Client: The surface my nanobody covers on a bacterial diguanylate cyclase takes in parts of two helices, a stretch of strand and the adjoining loops.

The target is: MVARFGGEEFIILSVDNLKENSIAFAERIRKSIENLHIIQNYKITISIGVTLYKKDKNMNELVKEADIALYKAKQNGRNQVLMNE

The starting nanobody is: QVQLVESGGGLVQAGGSLRLSCAASRRLSSSITVAWFRQAPGKEREFVAKIEVGGDTTTYGDSVKGRFTISRDNAEYLVYLQMDSLKPEDTAVYYCAAAYGYGKLTYPELYKYWGQGTQVTVSS

Computed backbone of the complex, before any changes:
């Protein structure tokens, strides 16, 4: 039997520059995954790093910013959404 | 940026109560989590309680569950920590902290904004 525990890697890039919308969307995804574990008797969670679009940064730079937040979330307990400002 | 200022600390006898306040320099948005941490001399910061502003979801550390209550005001500038049935072990500097994020958020490293701390001393 194989059991998997831990988080998955997801990055969200928001183009509307609204922190509330981006974090709310990420939290909705995180909660949906968290709730699945009850049905299957496996504990599965994800962590999500979030950044807002910035006009002076290219896509690679924006992905790197979100990845910093994701890395923090994973290294500090997983199962959480964090924005890198 | 968010600036945080704690108040309400002091000296209290064991079994007593205190209410701490955390005042934000601006209205706390629905994307913010505010937490209380505490640090006794020579120890690491310990998670006490947090509130997710958007949904009022609260979480407590095991050592304070049932005795402490975290809440916020309707204007979204204040977060409170009501501390009842205080014990000498609760003696510490209490810090208010904030982050843009939701979920577990029980580690201090996840919080970007911090107050200066307020001393709580519980005498036996």
């Amino acid at each position: 039997m194989v059991a998997r525990f831990g988080g998955e890697e997801f990055i969200i890039l928001s183009v509307d520059n609204l922190k509330e919308n981006s974090i709310a969307f990420a939290e909705r995804i995180r909660k949906s995954i968290e709730n699945l574990h009850i049905i299957q008797n496996y504990k599965i969670t994800i962590s999500i790093g979030v950044t807002l679009y910035k006009k002076d940064k290219n896509m690679n730079e924006l992905v790197k910013e979100a990845d910093i937040a994701l890395y923090k979330a994973k290294q500090n307990g997983r199962n959480q959404v964090l924005m890198n400002e | 940026q968010v600036q945080l200022v704690e108040s309400g600390g002091g000296l209290v006898q064991a079994g007593g109560s205190l209410r701490l306040s955390c005042a934000a320099s601006r209205r706390l948005s629905s994307s913010i989590t505010v937490a209380w941490f505490r640090q006794a001399p020579g120890k690491e910061r310990e998670f006490v309680a947090k509130i997710e502003v958007g949904g009022d979801t609260t979480t407590y550390g095991d050592s304070v569950k049932g005795r402490f209550t975290i809440s916020r005001d309707n204007a979204e500038y204040l977060v409170y920590l009501q501390m009842d049935s205080l014990k000498p072990e609760d003696t510490a500097v209490y810090y208010c902290a904030a982050a843009y994020g939701y979920g577990k958020l029980t580690y201090p490293e996840l919080y970007k904004y911090w107050g200066q701390g307020t001393q709580v001393t519980v005498s036996s």

Consultant: All the structures and outcomes here come from computation, not experiment. Numbering runs sequentially along each chain, without an antibody scheme. Swaps are always in the nanobody, and the residues it contacts are the target's. Each step is compared with the working design, the best so far.

Client: What about I32F in CDR1 with V53G in CDR2? Neither original residue steadily touches the target.

Consultant: The pair ranks far worse, with no reliable binding pose. Contacts don't explain this; added bulk or lost support might reshape the loops.

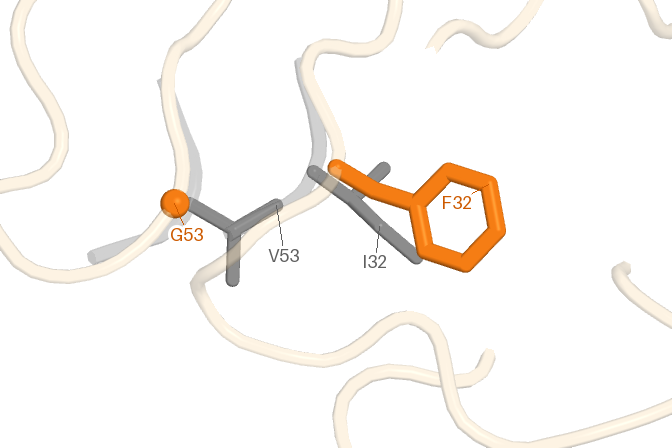
I32F and V53G, with no target residue close enough to draw; close-ups show old side chains gray, new ones orange and target residues blue. Dashes in these pictures mark polar contacts in a single prediction; only those that persist from model to model count as bonds in the text.

Client: And E52L with L105V? E52 sits near the target's like-charged E27, while L105 in CDR3 makes a backbone hydrogen bond to Q80.

Consultant: Predicted affinity is much lower, and the placement becomes uncertain. Removing a repulsion sounds attractive, but either swap could be responsible.

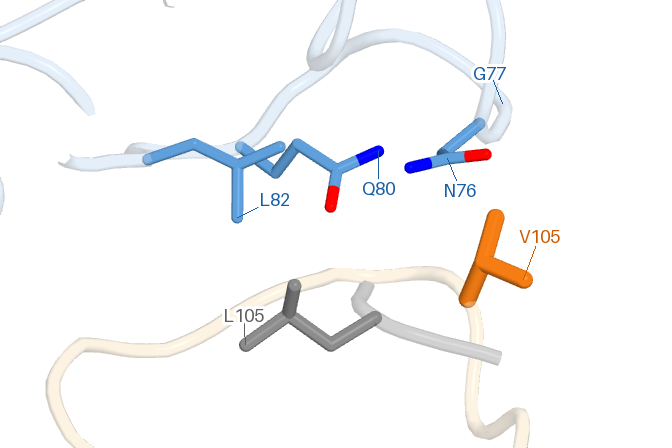
L105V beside the target's N76, G77, Q80 and L82.

Client: K104 in CDR3 rests against G77 and pairs backbones with N79. How does K104G fare?

Consultant: It is predicted to be very harmful, leaving no convincing pose. Glycine keeps the backbone groups, but its flexibility may loosen the pairing.

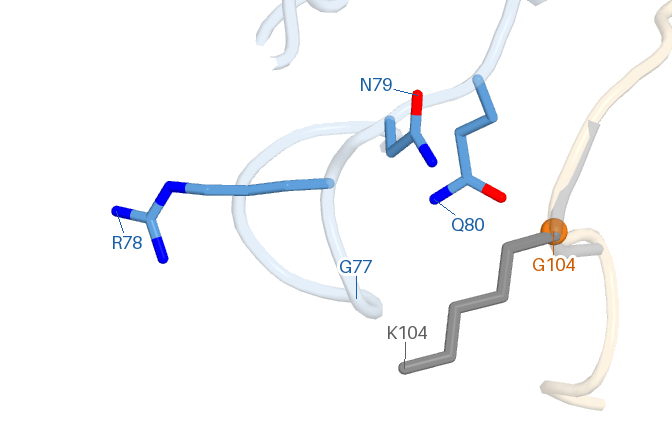
K104G near the target's G77, R78, N79 and Q80.

Client: Suppose CDR3 takes Y100R and Y107N. Y100 touches K19, I23, M83 and E85, pairing backbones with M83; Y107 touches N76.

Consultant: The ranking is about the same, so neither is kept. R100 gains a salt bridge to E85 but approaches positive K19, effects that may cancel. The nanobody's Y102 takes over the I23 contact, and N107 hydrogen-bonds to N76.

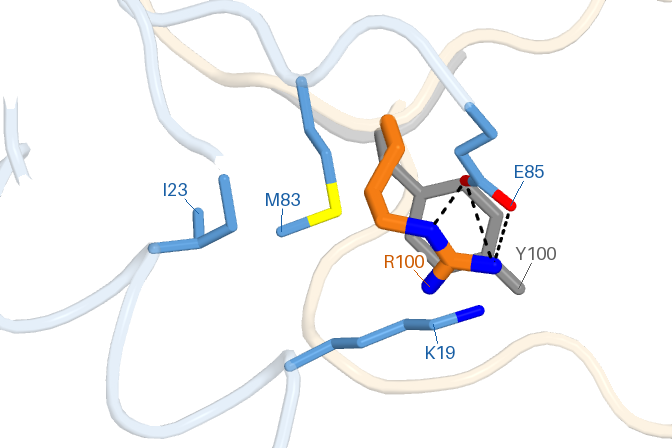
Y100R among the target's K19, I23, M83 and E85.

Client: What does L110F do? That CDR3 leucine lies against K72 and N76.

Consultant: It ranks far worse, and the model cannot settle on a pose. The ring is probably too bulky for this spot.

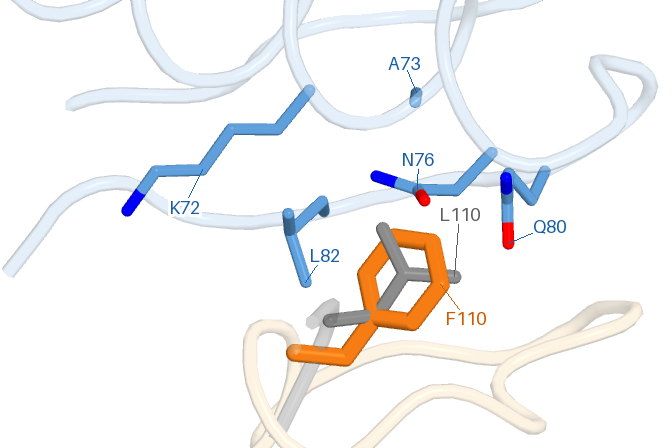
L110F facing the target's K72, N76 and L82.

Client: Consider Y100H, Y102K and Y107M. Y100 and Y107 sit as before; Y102 touches E27 and pairs backbones with V81.

Consultant: Together they are predicted to be helpful, and all enter the working design. H100 keeps the tyrosine's contacts except I23, which K102 now touches alongside E27. Both backbone pairings survive, M107 still meets N76, and the nanobody's S31 reaches K19. Lysine plausibly suits the acidic E27, though no swap can be credited individually.

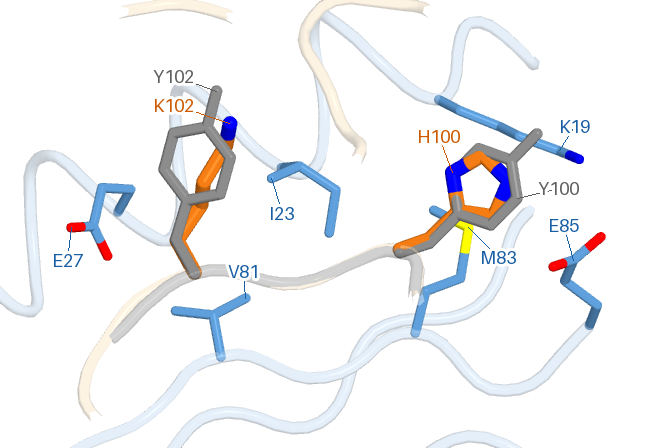
Y100H and Y102K with the target's K19, I23, E27, V81, M83 and E85.

Client: G103 in CDR3 only grazes E27, R30, N79 and Q80. What happens with G103A?

Consultant: Predicted affinity is far lower, without a trustworthy pose. G103 lies between two residues that pair with the target's backbone, so even a methyl group may crowd or distort that stretch.

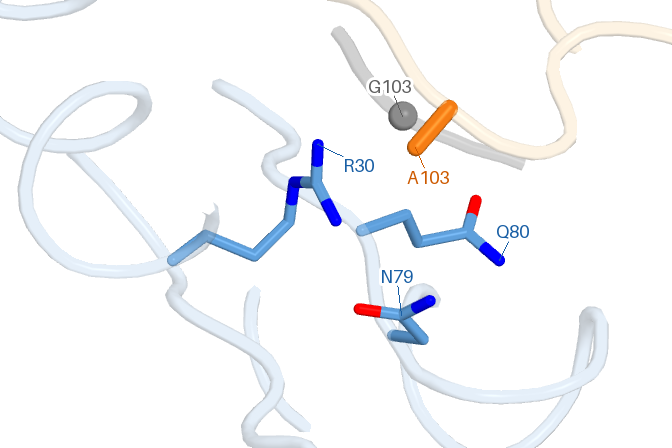
G103A near the target's R30, N79 and Q80.

Client: How about G101I, G103Y and L110M? G101 brushes I23, V81 and L82, G103 brushes its same neighbours, and L110 meets K72 and N76.

Consultant: This ranks far worse and yields no dependable complex. Losing G103 could suffice, so the other swaps can't be judged.

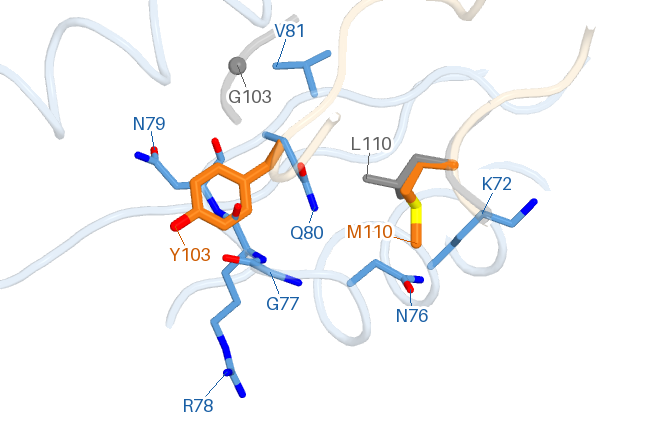
G103Y and L110M, overlaid on the earlier pose, near the target's K72, N76, N79 and Q80.

Client: And G103R with L105Y, changing that lightly touching glycine and the leucine bonded to Q80?

Consultant: The combination is predicted to be very harmful, with no clear docking position. Both add bulk near the target's strand, which may obstruct backbone pairing.

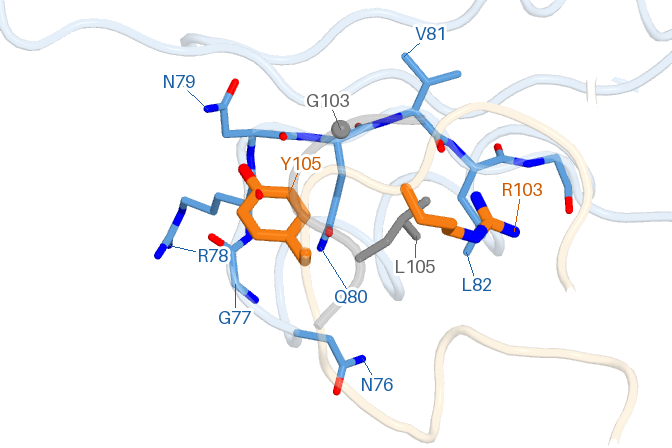
G103R and L105Y, overlaid on the earlier pose, along the target's N79, Q80, V81 and L82.

Client: What if L110V replaces the leucine against K72 and N76?

Consultant: Predicted affinity is higher, and the swap stays. V110 touches N76 and L82, giving up K72. The nanobody's E109 now meets N76, and its Y113 hydrogen-bonds to the backbone of E85. Given the phenylalanine result, a compact hydrophobic side chain seems to let the loop fit better.

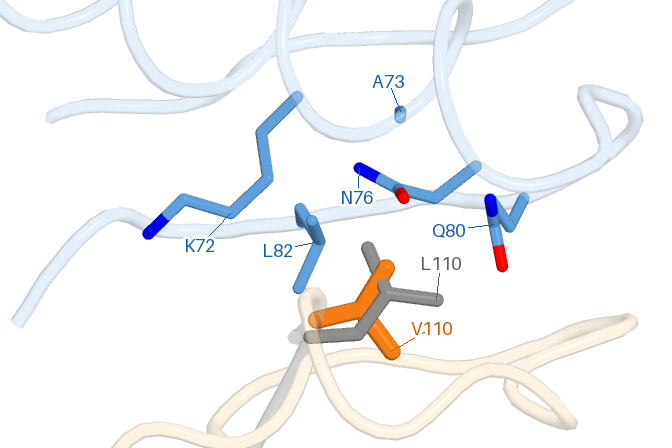
L110V beside the target's K72, N76 and L82.

Client: Take K104Q and K112Y. K104 touches G77 and Q80 and pairs with N79; K112, also in CDR3, leans on E85.

Consultant: They rank worse. Q104 preserves the contacts, and Y112 touches N84 and E85 and hydrogen-bonds to the backbone of M83, but the nanobody's Y113 loses its bond to E85. That loss, or removing positive charge near E85, may outweigh the gains.

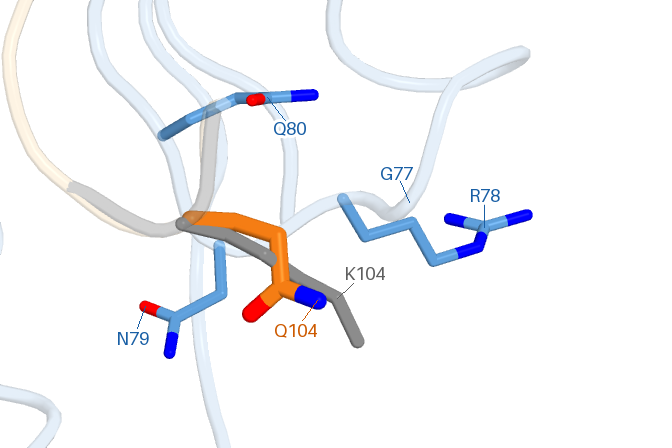
K104Q beside the target's G77, N79 and Q80.

Client: What of I32L and A99V? I32 has no steady contact, and A99 in CDR3 just skims L82.

Consultant: The pair ranks better and joins the working design. Their own contacts hardly change, so the benefit may come indirectly from loop support. The nanobody's E109 trades its N76 contact for a backbone hydrogen bond to K72, and Y113 bonds to E85 in a different way.

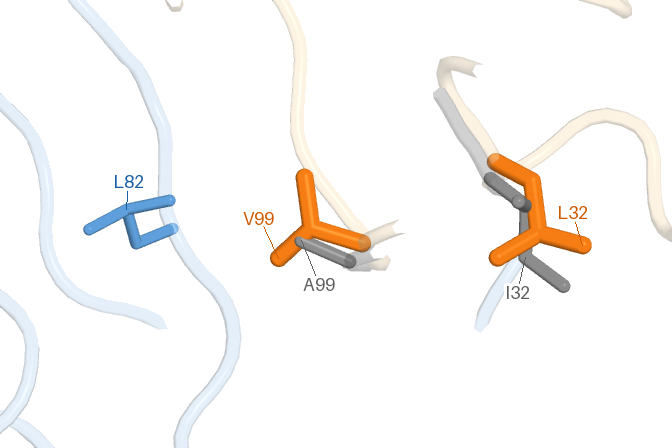
A99V and I32L, with the target's L82.

Client: How does G103R fare alone, where glycine skims E27, R30, N79 and Q80?

Consultant: It is predicted to be very harmful, and no firm pose emerges. With alanine also ranking poorly, the position appears to need glycine's small size or backbone freedom.

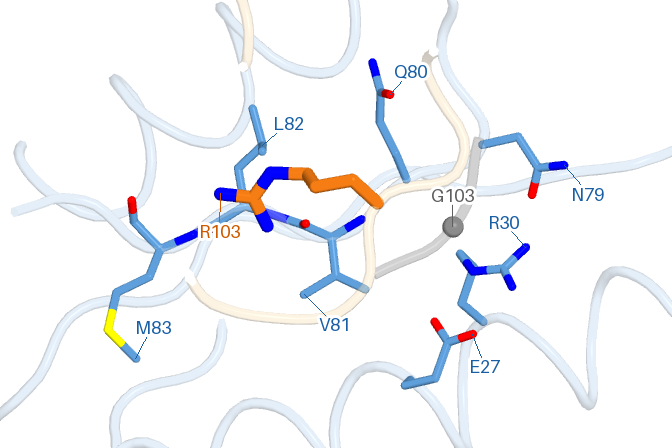
G103R, overlaid on the earlier pose, near the target's E27, R30, N79 and Q80.

Client: And S31K with K102D? S31 in CDR1 touches K19, E20 and I23; K102 touches I23 and E27 and pairs with V81.

Consultant: Predicted affinity is much lower, and the pose is unresolved. Aspartate could repel E27, while the new lysine could crowd the helix or repel K19.

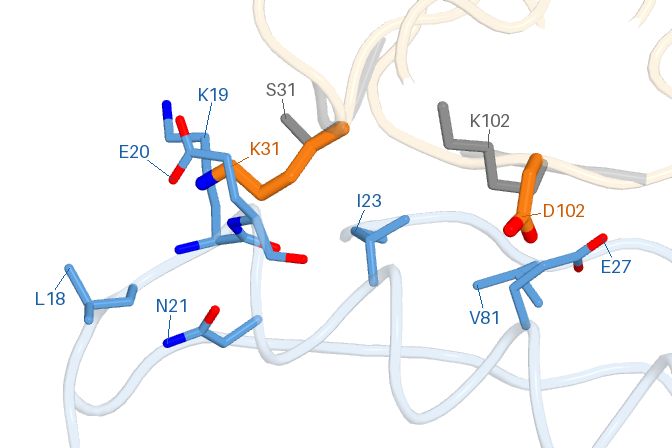
K102D and S31K, overlaid on the earlier pose, by the target's K19, E20, I23 and E27.

Client: What about S30A with G103R? The CDR1 serine grazes E20, and the glycine still skims its neighbours.

Consultant: They rank far worse, with no credible placement. G103R does that alone, so this says little about S30A.

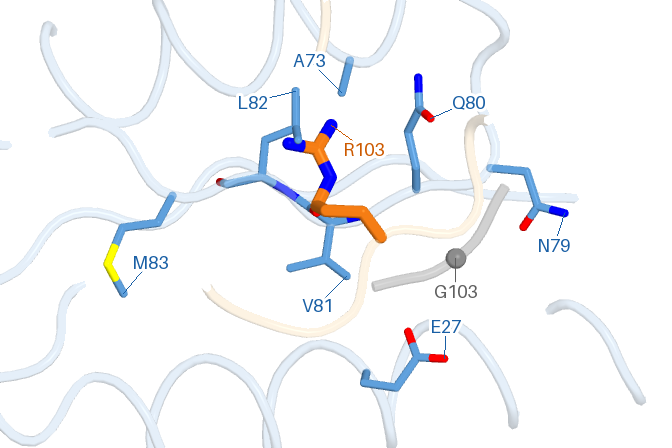
G103R, overlaid on the earlier pose, near the target's E27, N79, Q80 and V81.

Client: E109 in CDR3 makes that backbone hydrogen bond to K72. What does E109D do?

Consultant: It is predicted to be harmless but no improvement, so E109 stays. Aspartate keeps the bond and the charge, suggesting that side-chain length matters little here.

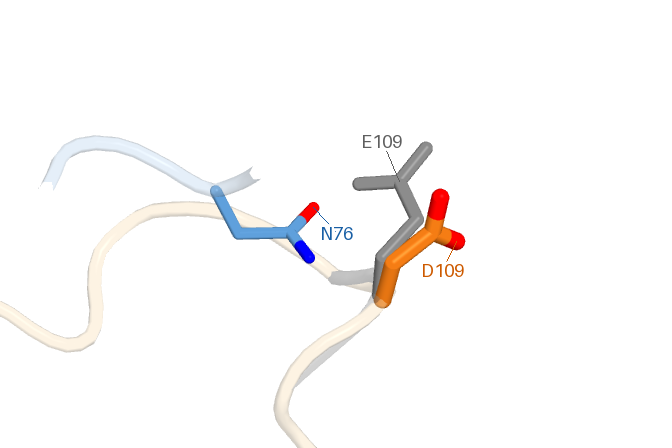
E109D near the target's N76.

Client: Suppose S30R, L105Y and E109D come together. S30 grazes E20, L105 touches and bonds to Q80, and E109 bonds to K72.

Consultant: Predicted affinity is far lower, with no assured pose. E109D is tolerated alone, which points toward S30R or L105Y without separating them.

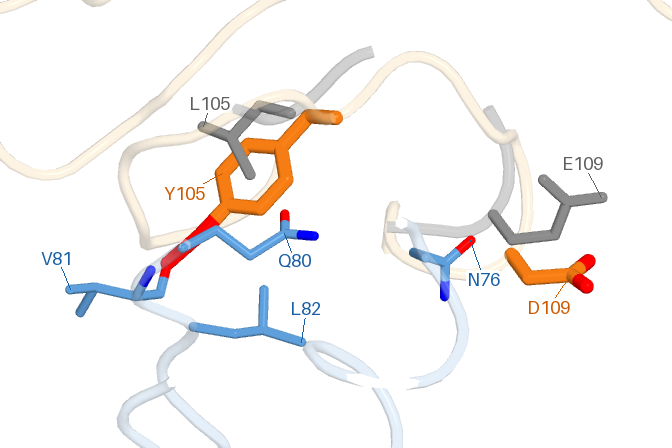
L105Y and E109D with the target's N76, Q80, V81 and L82.

Client: And H100R, K102Y and K112A? H100 touches K19, M83 and E85, K102 touches I23 and E27, and K112 touches E85.

Consultant: The trio ranks far worse, although both backbone pairings persist. R100 forms a salt bridge with E85 but sits near K19, Y102 keeps the lysine's contacts, A112 scarcely reaches E85, and the nanobody's E109 loses its K72 bond. R100 and Y102 are tolerated together in an earlier step, so losing both lysines near acidic target residues may be the cost.

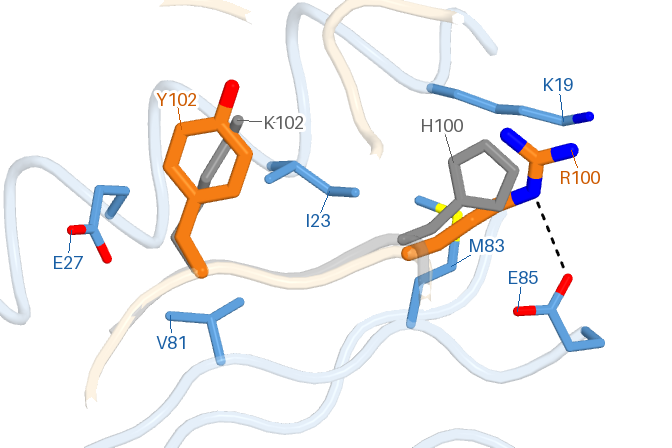
H100R and K102Y among the target's K19, I23, E27, V81, M83 and E85.

Client: Which design comes out best overall?

Consultant: The one carrying I32L, A99V, Y100H, Y102K, Y107M and L110V. It ranks far better than the start, with a confidently predicted interface.

Its sequence is: QVQLVESGGGLVQAGGSLRLSCAASRRLSSSLTVAWFRQAPGKEREFVAKIEVGGDTTTYGDSVKGRFTISRDNAEYLVYLQMDSLKPEDTAVYYCAAVHGKGKLTMPEVYKYWGQGTQVTVSS

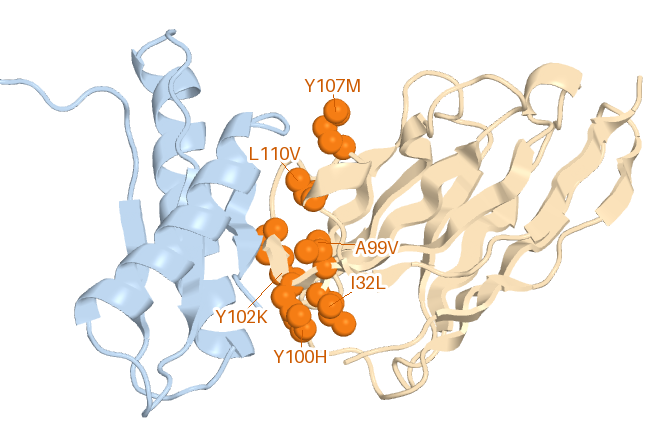
The final complex, with the target pale blue, the nanobody pale orange and side chains that differ from the start as orange spheres.

Client: So what does this target want from a binder?

Consultant: The predictions favor a CDR3 whose positions 100, 102 and 104 pair backbones with the target's M83, V81 and N79. The clearest side-chain preferences are glycine at 103, something other than glycine at 104, and compact valine at 110 against N76 and L82.

With less certainty, since their swaps come in groups, they favor histidine at 100, lysines at 102 and 112 near the acidic E27 and E85, leucine at 105 by Q80, methionine at 107 on N76, and L32 and V99 in support. The nanobody's S29 and S31 cover the helix around E20, its Y113 bonds to E85, and either acidic residue serves at 109.

Avoid a side chain at 103 or a bulky ring at 110, and be wary of negative charge facing the target's E27.